Q: The target is the S1 motif domain of small ribosomal subunit protein bS1c from Porphyra purpurea: GNIIEGVINQITPYGLFIKAGNLKGLVHISEINVKQVERIPSQFKIGDTIKAVIIHVDKKQGRLSLSMK

The starting binder is a nanobody: QVQLQESGGGLVQPGSSLRLSCAASGFTDDYDYSHWVRQAPGKGPEWVSSISDDGSKINYATSVKGRFSISRDNPSKTLYLQMNSLRPEDSAVYYCARHGWGDEGVFGESREYRGQGTQVTVSS

Modelled complex:
Amino acid sequence: GNIIEGVINQITPYGLFIKAGNLKGLVHISEINVKQVERIPSQFKIGDTIKAVIIHVDKKQGRLSLSMK
Amino acid sequence: QVQLQESGGGLVQPGSSLRLSCAASGFTDDYDYSHWVRQAPGKGPEWVSSISDDGSKINYATSVKGRFSISRDNPSKTLYLQMNSLRPEDSAVYYCARHGWGDEGVFGESREYRGQGTQVTVSS
């Protein structure tokens, strides 16, 4: 995939939930380049804009699987 | 009426196995992933494992890879975590979690749903 830009809507132990216009997506923790598990809370804030690659589109649900690798 | 109920925890010796279960009710089948997260006293929540809705994508934290196995029974909507070769550092309250994507449409608020947790204690 395509690259999109989205805003972090929620930060969880298992990933970042992203809003991009009308679409919703998840950057799963396995798709984030971090050296340690604990870095996600210190690196990202709700409201930050991030760029991610679309790795799967669920058109029925309007949801994206995203990667930051 | 969204509910998640974890079970299967206990007090065991190092090297033991436990199988955790998570029963879900009040949800639709529109999640991308179901997750296991654990929290030890004095520590933040730690991601353990995830499985996609159709079971085709499975991920583990490096600390449990090779010892834990996540699975799902779609008819019963039950999530499992098989934990083998348990170590004292695996001691924690274990939670299953799912992400609610909010109301249908653009303006819904997403939220995390998780149960009350099940205590796993690994001690000699």
């Amino acid at each position: 995939g395509n690259i999109i830009e989205g805003v972090i809507n929620q930060i969880t132990p298992y990933g970042l939930f992203i809003k991009a216009g009308n679409l919703k997506g998840l950057v799963h923790i396995s798709e984030i380049n971090v050296k340690q598990v604990e870095r996600i809370p210190s690196q990202f804030k709700i409201g930050d804009t991030i760029k991610a690659v679309i790795i799967h589109v669920d058109k029925k649900q309007g949801r994206l699987s995203l990667s930051m690798k | 009426q969204v509910q998640l109920q974890e079970s299967g925890g206990g007090l065991v010796q190092p090297g033991s196995s436990l199988r955790l279960s998570c029963a879900a009710s009040g949800f639709t089948d529109d999640y991308d992933y179901s997750h296991w997260v654990r929290q030890a006293p004095g520590k933040g929540p730690e991601w353990v494992s995830s499985i996609s809705d159709d079971g085709s994508k499975i991920n583990y934290a490096t600390s449990v890879k090779g010892r834990f196995s996540i699975s799902r029974d779609n008819p019963s909507k039950t999530l499992y975590l098989q934990m083998n070769s348990l170590r004292p550092e695996d001691s924690a309250v274990y939670y299953c979690a799912r992400h609610g994507w909010g109301d249908e449409g653009v303006f819904g608020e997403s939220r995390e749903y998780r149960g009350q947790g099940t205590q796993v204690t690994v001690s000699s």

Where do they meet?

A: On a face of strands and loops, where the target's Pro13, Tyr14, Phe17, Leu26 and His28 offer packing surfaces alongside its positively charged Lys19, Lys24 and Arg63. Every structure and effect described here is computed, not measured. Numbering runs sequentially along each chain, without an antibody scheme. Each step edits the template, meaning the best design so far.

Q: Do Asp30Leu and Arg98Gly leave binding intact?

A: Yes, predicted binding is essentially untouched, and the template stays. In CDR1, Leu30 gives up aspartate's salt bridge and backbone hydrogen bond to target Arg63, while CDR3 position 98 still grazes target Tyr14. The binder shifts, and new framework packing against target Val37 and Glu38 may compensate.

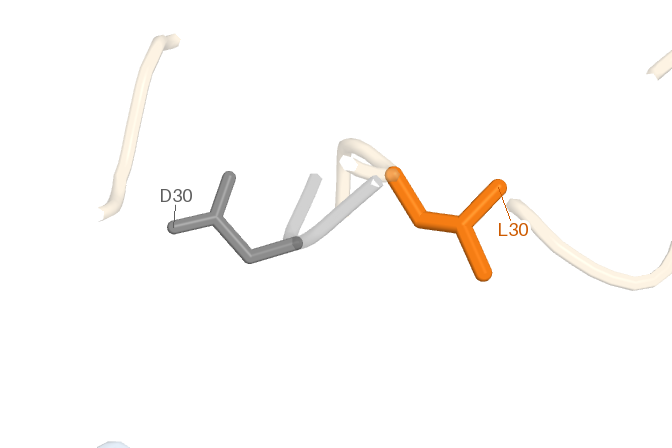
Asp30Leu, with the old binder laid onto the new pose: old side chains are gray, new ones orange and target residues blue, though none is near enough to draw here. Only one of the repeated predictions is pictured each time, with dashes for its possible hydrogen bonds; a bond that most other predictions lack is treated as absent in the text.

Q: How is binding affected by Ser50Gly and Arg111Lys?

A: Very negatively, by prediction. Ser50 in CDR2 hydrogen-bonds to and rests against target His28, whereas Arg111 in CDR3 only brushes target Gln10. Losing the serine hydroxyl is a plausible cause, but the variant has no reliable pose to inspect.

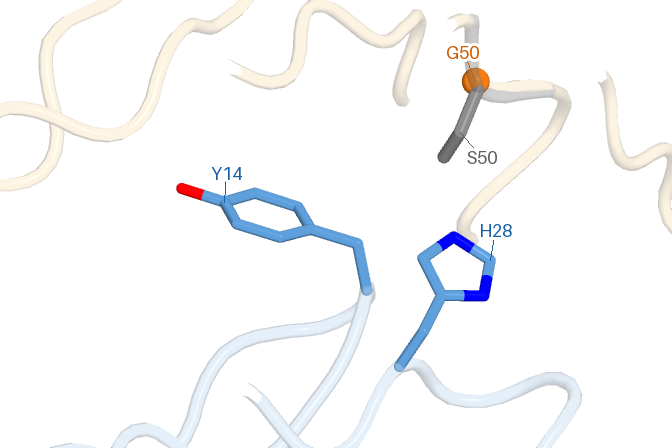
Ser50Gly, with the variant laid onto the earlier pose, beside target Tyr14 and His28.

Q: Is the variant with Tyr33Gln and Ser110Val worse than the template?

A: No, it is predicted to bind better and becomes the template. In CDR3, Val110 trades serine's hydrogen bond to target Gln10 for nonpolar contact with target Phe17. In CDR1, Gln33 largely surrenders tyrosine's packing against target Leu26 and His28. The framework also gains backbone hydrogen bonds to target Arg39. Neither edit can take sole credit.

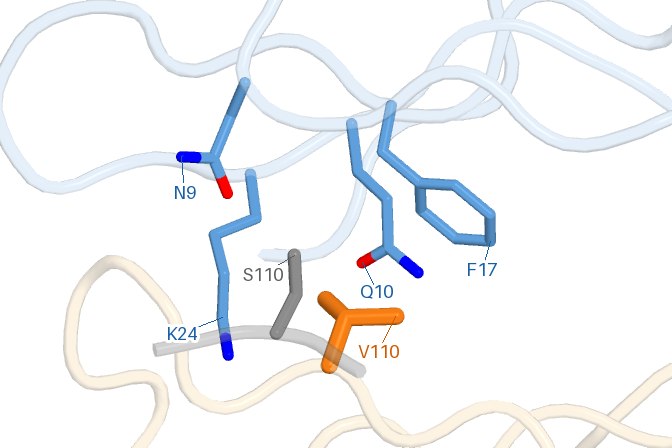
Ser110Val with target Asn9, Gln10, Phe17 and Lys24.

Q: Do Tyr31Trp and Phe107Pro make a better binder?

A: No, the prediction is on par with the template, so neither is kept. CDR1 position 31 loses a faint contact with target Arg63, and CDR3 position 107 stops leaning on target Asn9 and Lys19. Those contacts appear dispensable.

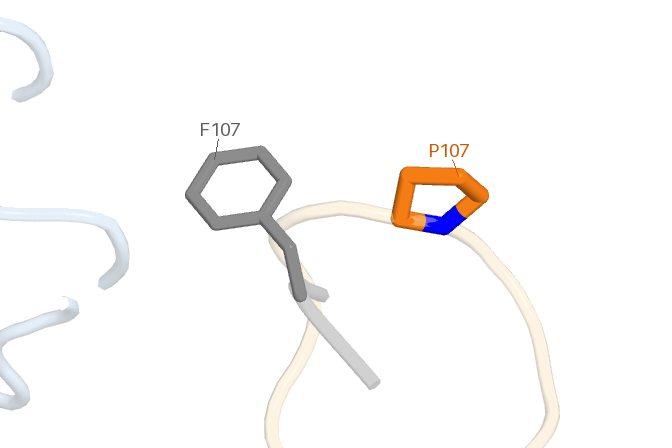
Phe107Pro, with the old binder laid onto the new pose and no target residue near enough to draw.

Q: Say we introduce His99Trp and Gly105Tyr. Gain, loss or no real change?

A: A large predicted loss. In CDR3, His99 lies against target Tyr14 and Phe17; the bulkier tryptophan keeps Phe17 but leaves Tyr14 for target Lys24, Gly25 and Arg63. Tyr105 loses glycine's slight touch on Lys24. Framework hydrogen bonds to target Glu38 and Arg39 disappear, suggesting that added bulk disturbs the wider fit.

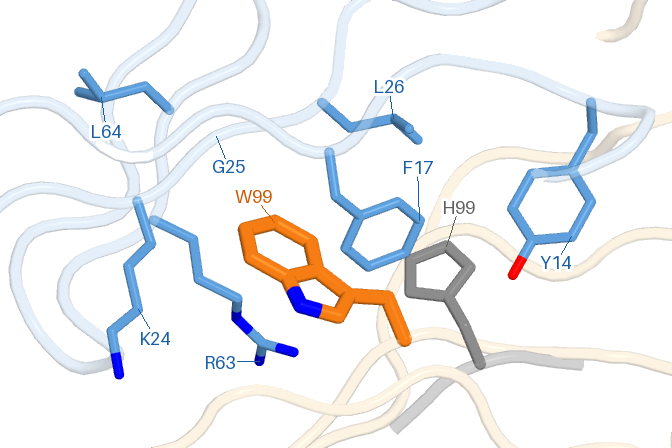
His99Trp among target residues including Tyr14, Phe17, Lys24 and Arg63.

Q: Should His35Phe with Phe107Trp be avoided?

A: Yes, predicted binding drops sharply. His35 in CDR1 sits against target Tyr14, and the binder's Phe107 against target Asn9 and Lys19. Both replacements are larger and might crowd these spots, but the variant's placement is too uncertain to tell.

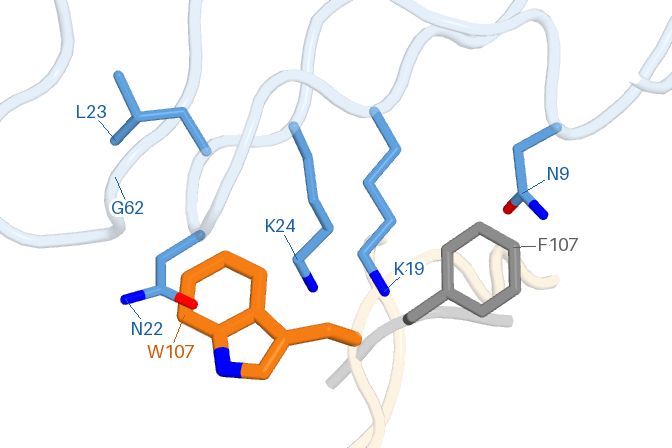
Phe107Trp with target residues including Asn9, Lys19 and Lys24.

Q: Does binding survive Gly100Asp and Glu112Asp?

A: Yes, it is predicted to improve, and both CDR3 edits enter the template. Glu112 already meets target Tyr14; the shorter aspartate adds a hydrogen bond to it and packing against target Thr12. The binder's Ala97 also settles against Tyr14. Position 100 makes no lasting contact either way, though it could influence loop shape.

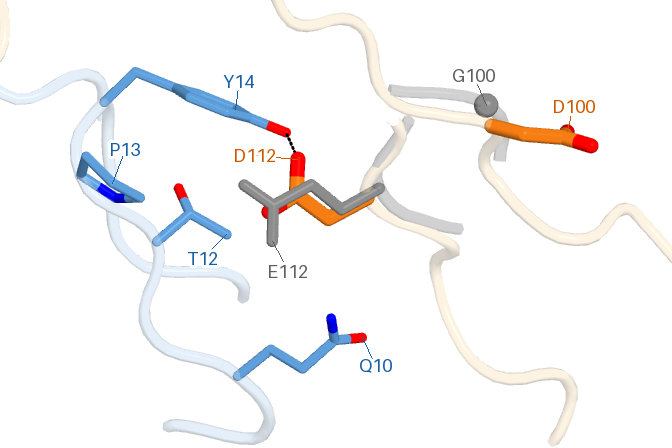
Glu112Asp and Gly100Asp with target Gln10, Thr12, Pro13 and Tyr14.

Q: What do Lys57Arg and Val106Asp do to binding?

A: Very little, by prediction, so the template stands. CDR2 position 57 exchanges one set of glancing contacts for another. In CDR3, Asp106 loses valine's packing against target Asn22 and backbone hydrogen bond to target Lys19, apparently at little cost.

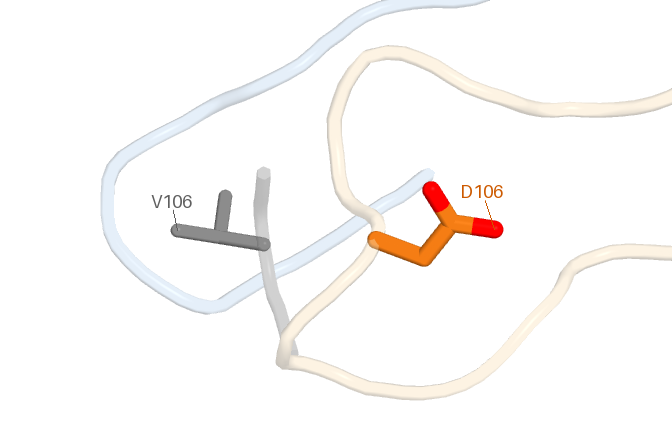
Val106Asp, with the old binder laid onto the new pose and no target residue within drawing range.

Q: Is the His35Lys and Trp101Glu variant worse at binding?

A: Yes, far worse in the prediction, with no dependable pose. Trp101 in CDR3 spans target Phe17, Lys24, Gly25, Leu26 and Arg63, and the binder's His35 adjoins target Tyr14. Replacing both rings with charged chains probably undoes that packing, though their shares cannot be separated.

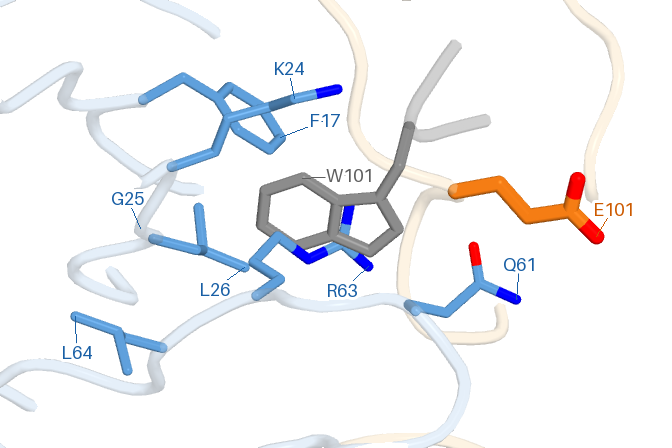
Trp101Glu with target residues including Phe17, Lys24, Leu26 and Arg63.

Q: Is the version with Asp100Glu and Phe107Ser a better binder?

A: No, it is predicted to match the template, which stays. Position 100 still has no stable partner. Ser107 makes a backbone hydrogen bond to target Lys19, which phenylalanine only skims in this template, but no benefit follows.

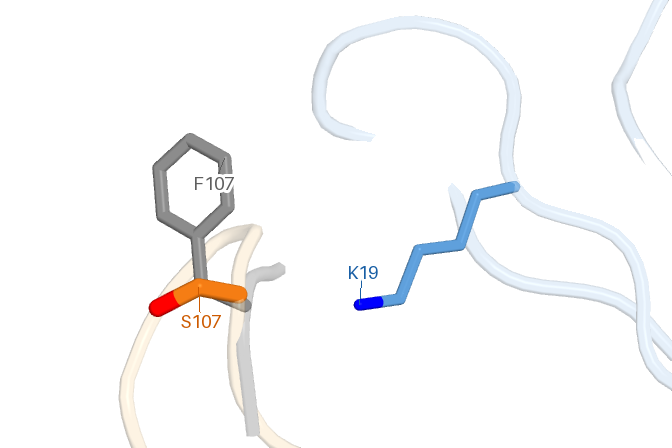
Phe107Ser beside target Lys19.

Q: Suppose we make Lys57Leu and His99Ile. Gain, loss or neither?

A: A predicted loss. Leu57 drops marginal contacts with target Glu31 and Ile55, while Ile99 meets target Tyr14 and Phe17 just as histidine does. The binder's Asp32 even gains a salt bridge to target Arg63, so the contacts do not explain the decline.

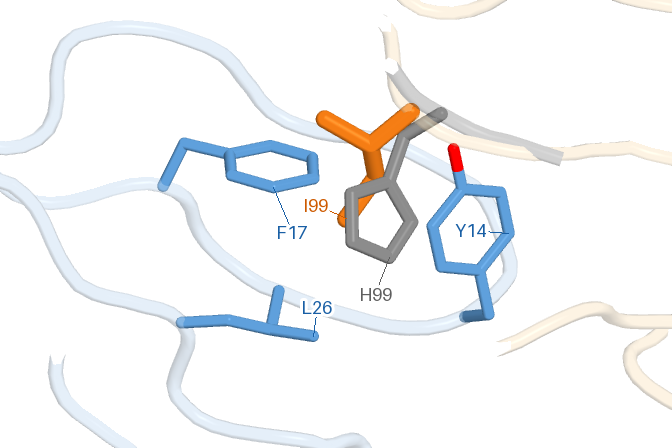
His99Ile with target Tyr14, Phe17 and Leu26.

Q: Should we steer clear of Gln33Met with Val106Asp?

A: Not necessarily; the pair is predicted to be neutral, though it is not kept. Met33 lies more fully against target His28 than glutamine does, while Asp106 again lets go of target Lys19 and Asn22.

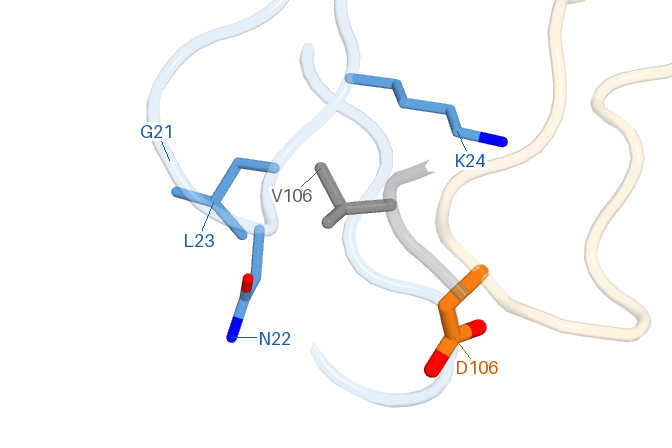
Val106Asp with target Gly21, Asn22, Leu23 and Lys24.

Q: Do Val106Ala and Asp112Glu preserve binding?

A: Yes, computed binding hardly moves, and the template remains. Ala106 loses valine's hold on target Lys19 and Asn22. Glu112 keeps target Thr12 but loses target Tyr14, which suggests that aspartate's hydrogen bond alone does not explain the earlier gain.

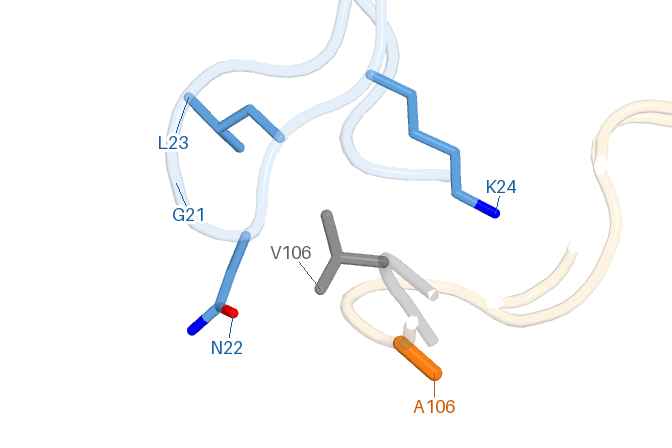
Val106Ala with target Gly21, Asn22, Leu23 and Lys24.

Q: How does binding respond to Lys57Arg and Trp101Thr?

A: Negatively, by prediction. The small Thr101 abandons tryptophan's broad patch around target Phe17 and reaches only target Gln61. Arg57 loses just fleeting contacts and appears in an earlier neutral pair, so the missing tryptophan is the likelier cause.

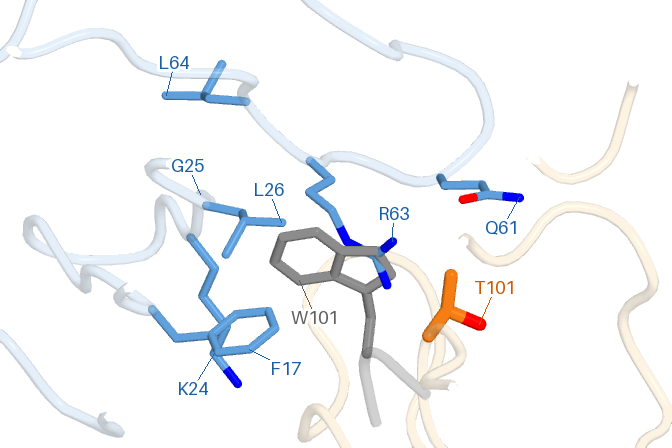
Trp101Thr with target residues including Phe17, Lys24, Gln61 and Arg63.

Q: Is the Val106Asp and Val110Pro variant weaker than the template?

A: No, predicted binding is comparable, and the template holds. Asp106 leaves the target. Pro110, lacking an amide hydrogen, loses valine's backbone hydrogen bond to target Gln10, along with its packing against target Phe17. A new salt bridge from the binder's Asp29 to target Arg63 may offset this.

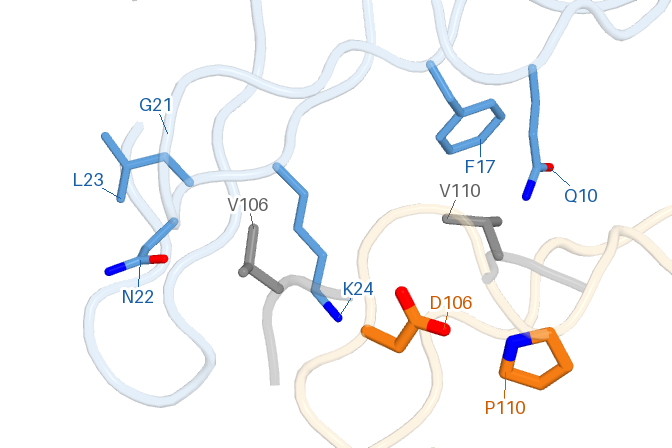
Val110Pro and Val106Asp with target residues including Gln10, Phe17 and Asn22.

Q: Do Ser50Val and Arg98Pro give a better binder?

A: No, a far poorer one is predicted. Val50 still touches target His28, but its side chain cannot hydrogen-bond. Pro98, like arginine, hardly reaches target Tyr14, yet could distort the base of CDR3. The pose shifts, and the binder's Asn59 leaves target His28 and Ser30. Either edit could be responsible.

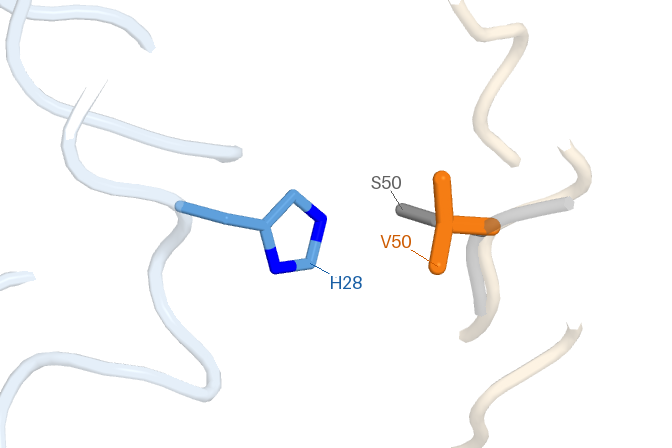
Ser50Val beside target His28.

Q: Say we build in Trp101Asp and Gly108Asp. Gain, loss or no real change?

A: No real change is predicted, so neither is adopted. Asp101 replaces tryptophan's broad packing with salt bridges to target Lys24 and Arg63. Nearby in CDR3, Asp108 swaps a backbone hydrogen bond to Lys24 for a salt bridge to target Lys19. Charge pairing seems to make up for the lost ring.

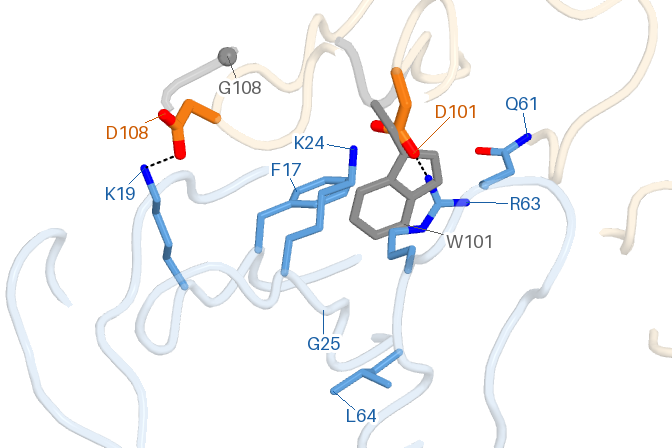
Trp101Asp and Gly108Asp with target residues including Phe17, Lys19, Lys24 and Arg63.

Q: Should Ser50Asn with Phe107Glu be avoided?

A: Yes, expected binding drops. Though polar, Asn50 touches target His28 without serine's hydrogen bond, and the binder's Asn59 loses contact with that histidine. Glu107 sheds only slight contacts with target Lys19 and Lys24, so position 50 is the stronger suspect.

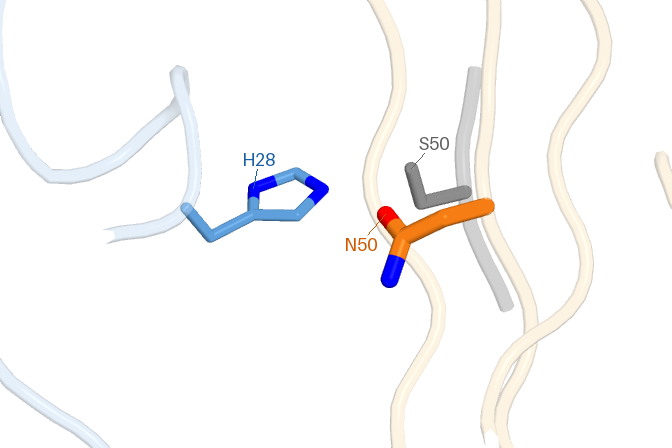
Ser50Asn beside target His28.

Q: Do Gly105Ser and Asp112His leave binding intact?

A: Yes, and they are predicted to improve it, so both join the template. Ser105 retains glycine's backbone hydrogen bond to target Lys24. His112 keeps aspartate's contacts with target Thr12 and Tyr14, adding a hydrogen bond to target Gln10 and packing against target Phe17. A polar ring plausibly suits this partly polar, partly aromatic patch, although the edit is never tried alone.

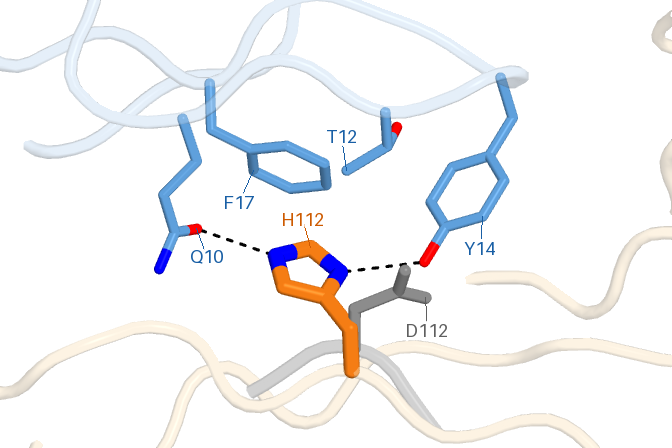
Asp112His with target Gln10, Thr12, Tyr14 and Phe17.

Q: Which design is best overall?

A: The one carrying Tyr33Gln, Gly100Asp, Gly105Ser, Ser110Val and Glu112His. It is predicted to bind far better than the start, with a confidently modelled interface: QVQLQESGGGLVQPGSSLRLSCAASGFTDDYDQSHWVRQAPGKGPEWVSSISDDGSKINYATSVKGRFSISRDNPSKTLYLQMNSLRPEDSAVYYCARHDWGDESVFGEVRHYRGQGTQVTVSS

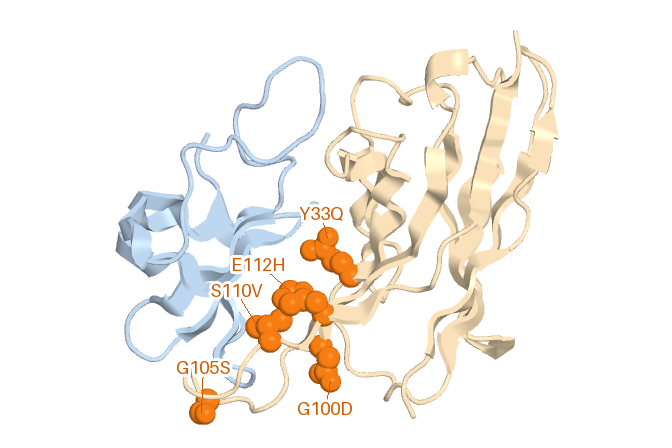
The final complex, with the target pale blue, the binder pale orange and side chains that differ from the start as orange spheres.

Q: What does this target want from a binder?

A: The predictions favor rings around the target's Tyr14 and Phe17, supplied by the binder's His35, His99, Trp101 and His112. At binder position 50 they favor serine's small hydroxyl, hydrogen-bonded to target His28. The framework contributes too: Val37 and Pro45 meet target Pro13, Trp47 meets target Tyr14 and His28, and backbone hydrogen bonds hold target Glu38 and Arg39.

Binder positions 33, 100 and 106 look tolerant, and position 107 need not be aromatic. Because the edits come in pairs, these preferences are inferences. The predictions argue against replacing the binder's Ser50, His35 or His99, and against removing Trp101 without compensation, such as aspartates that pair with the target's Lys19, Lys24 and Arg63.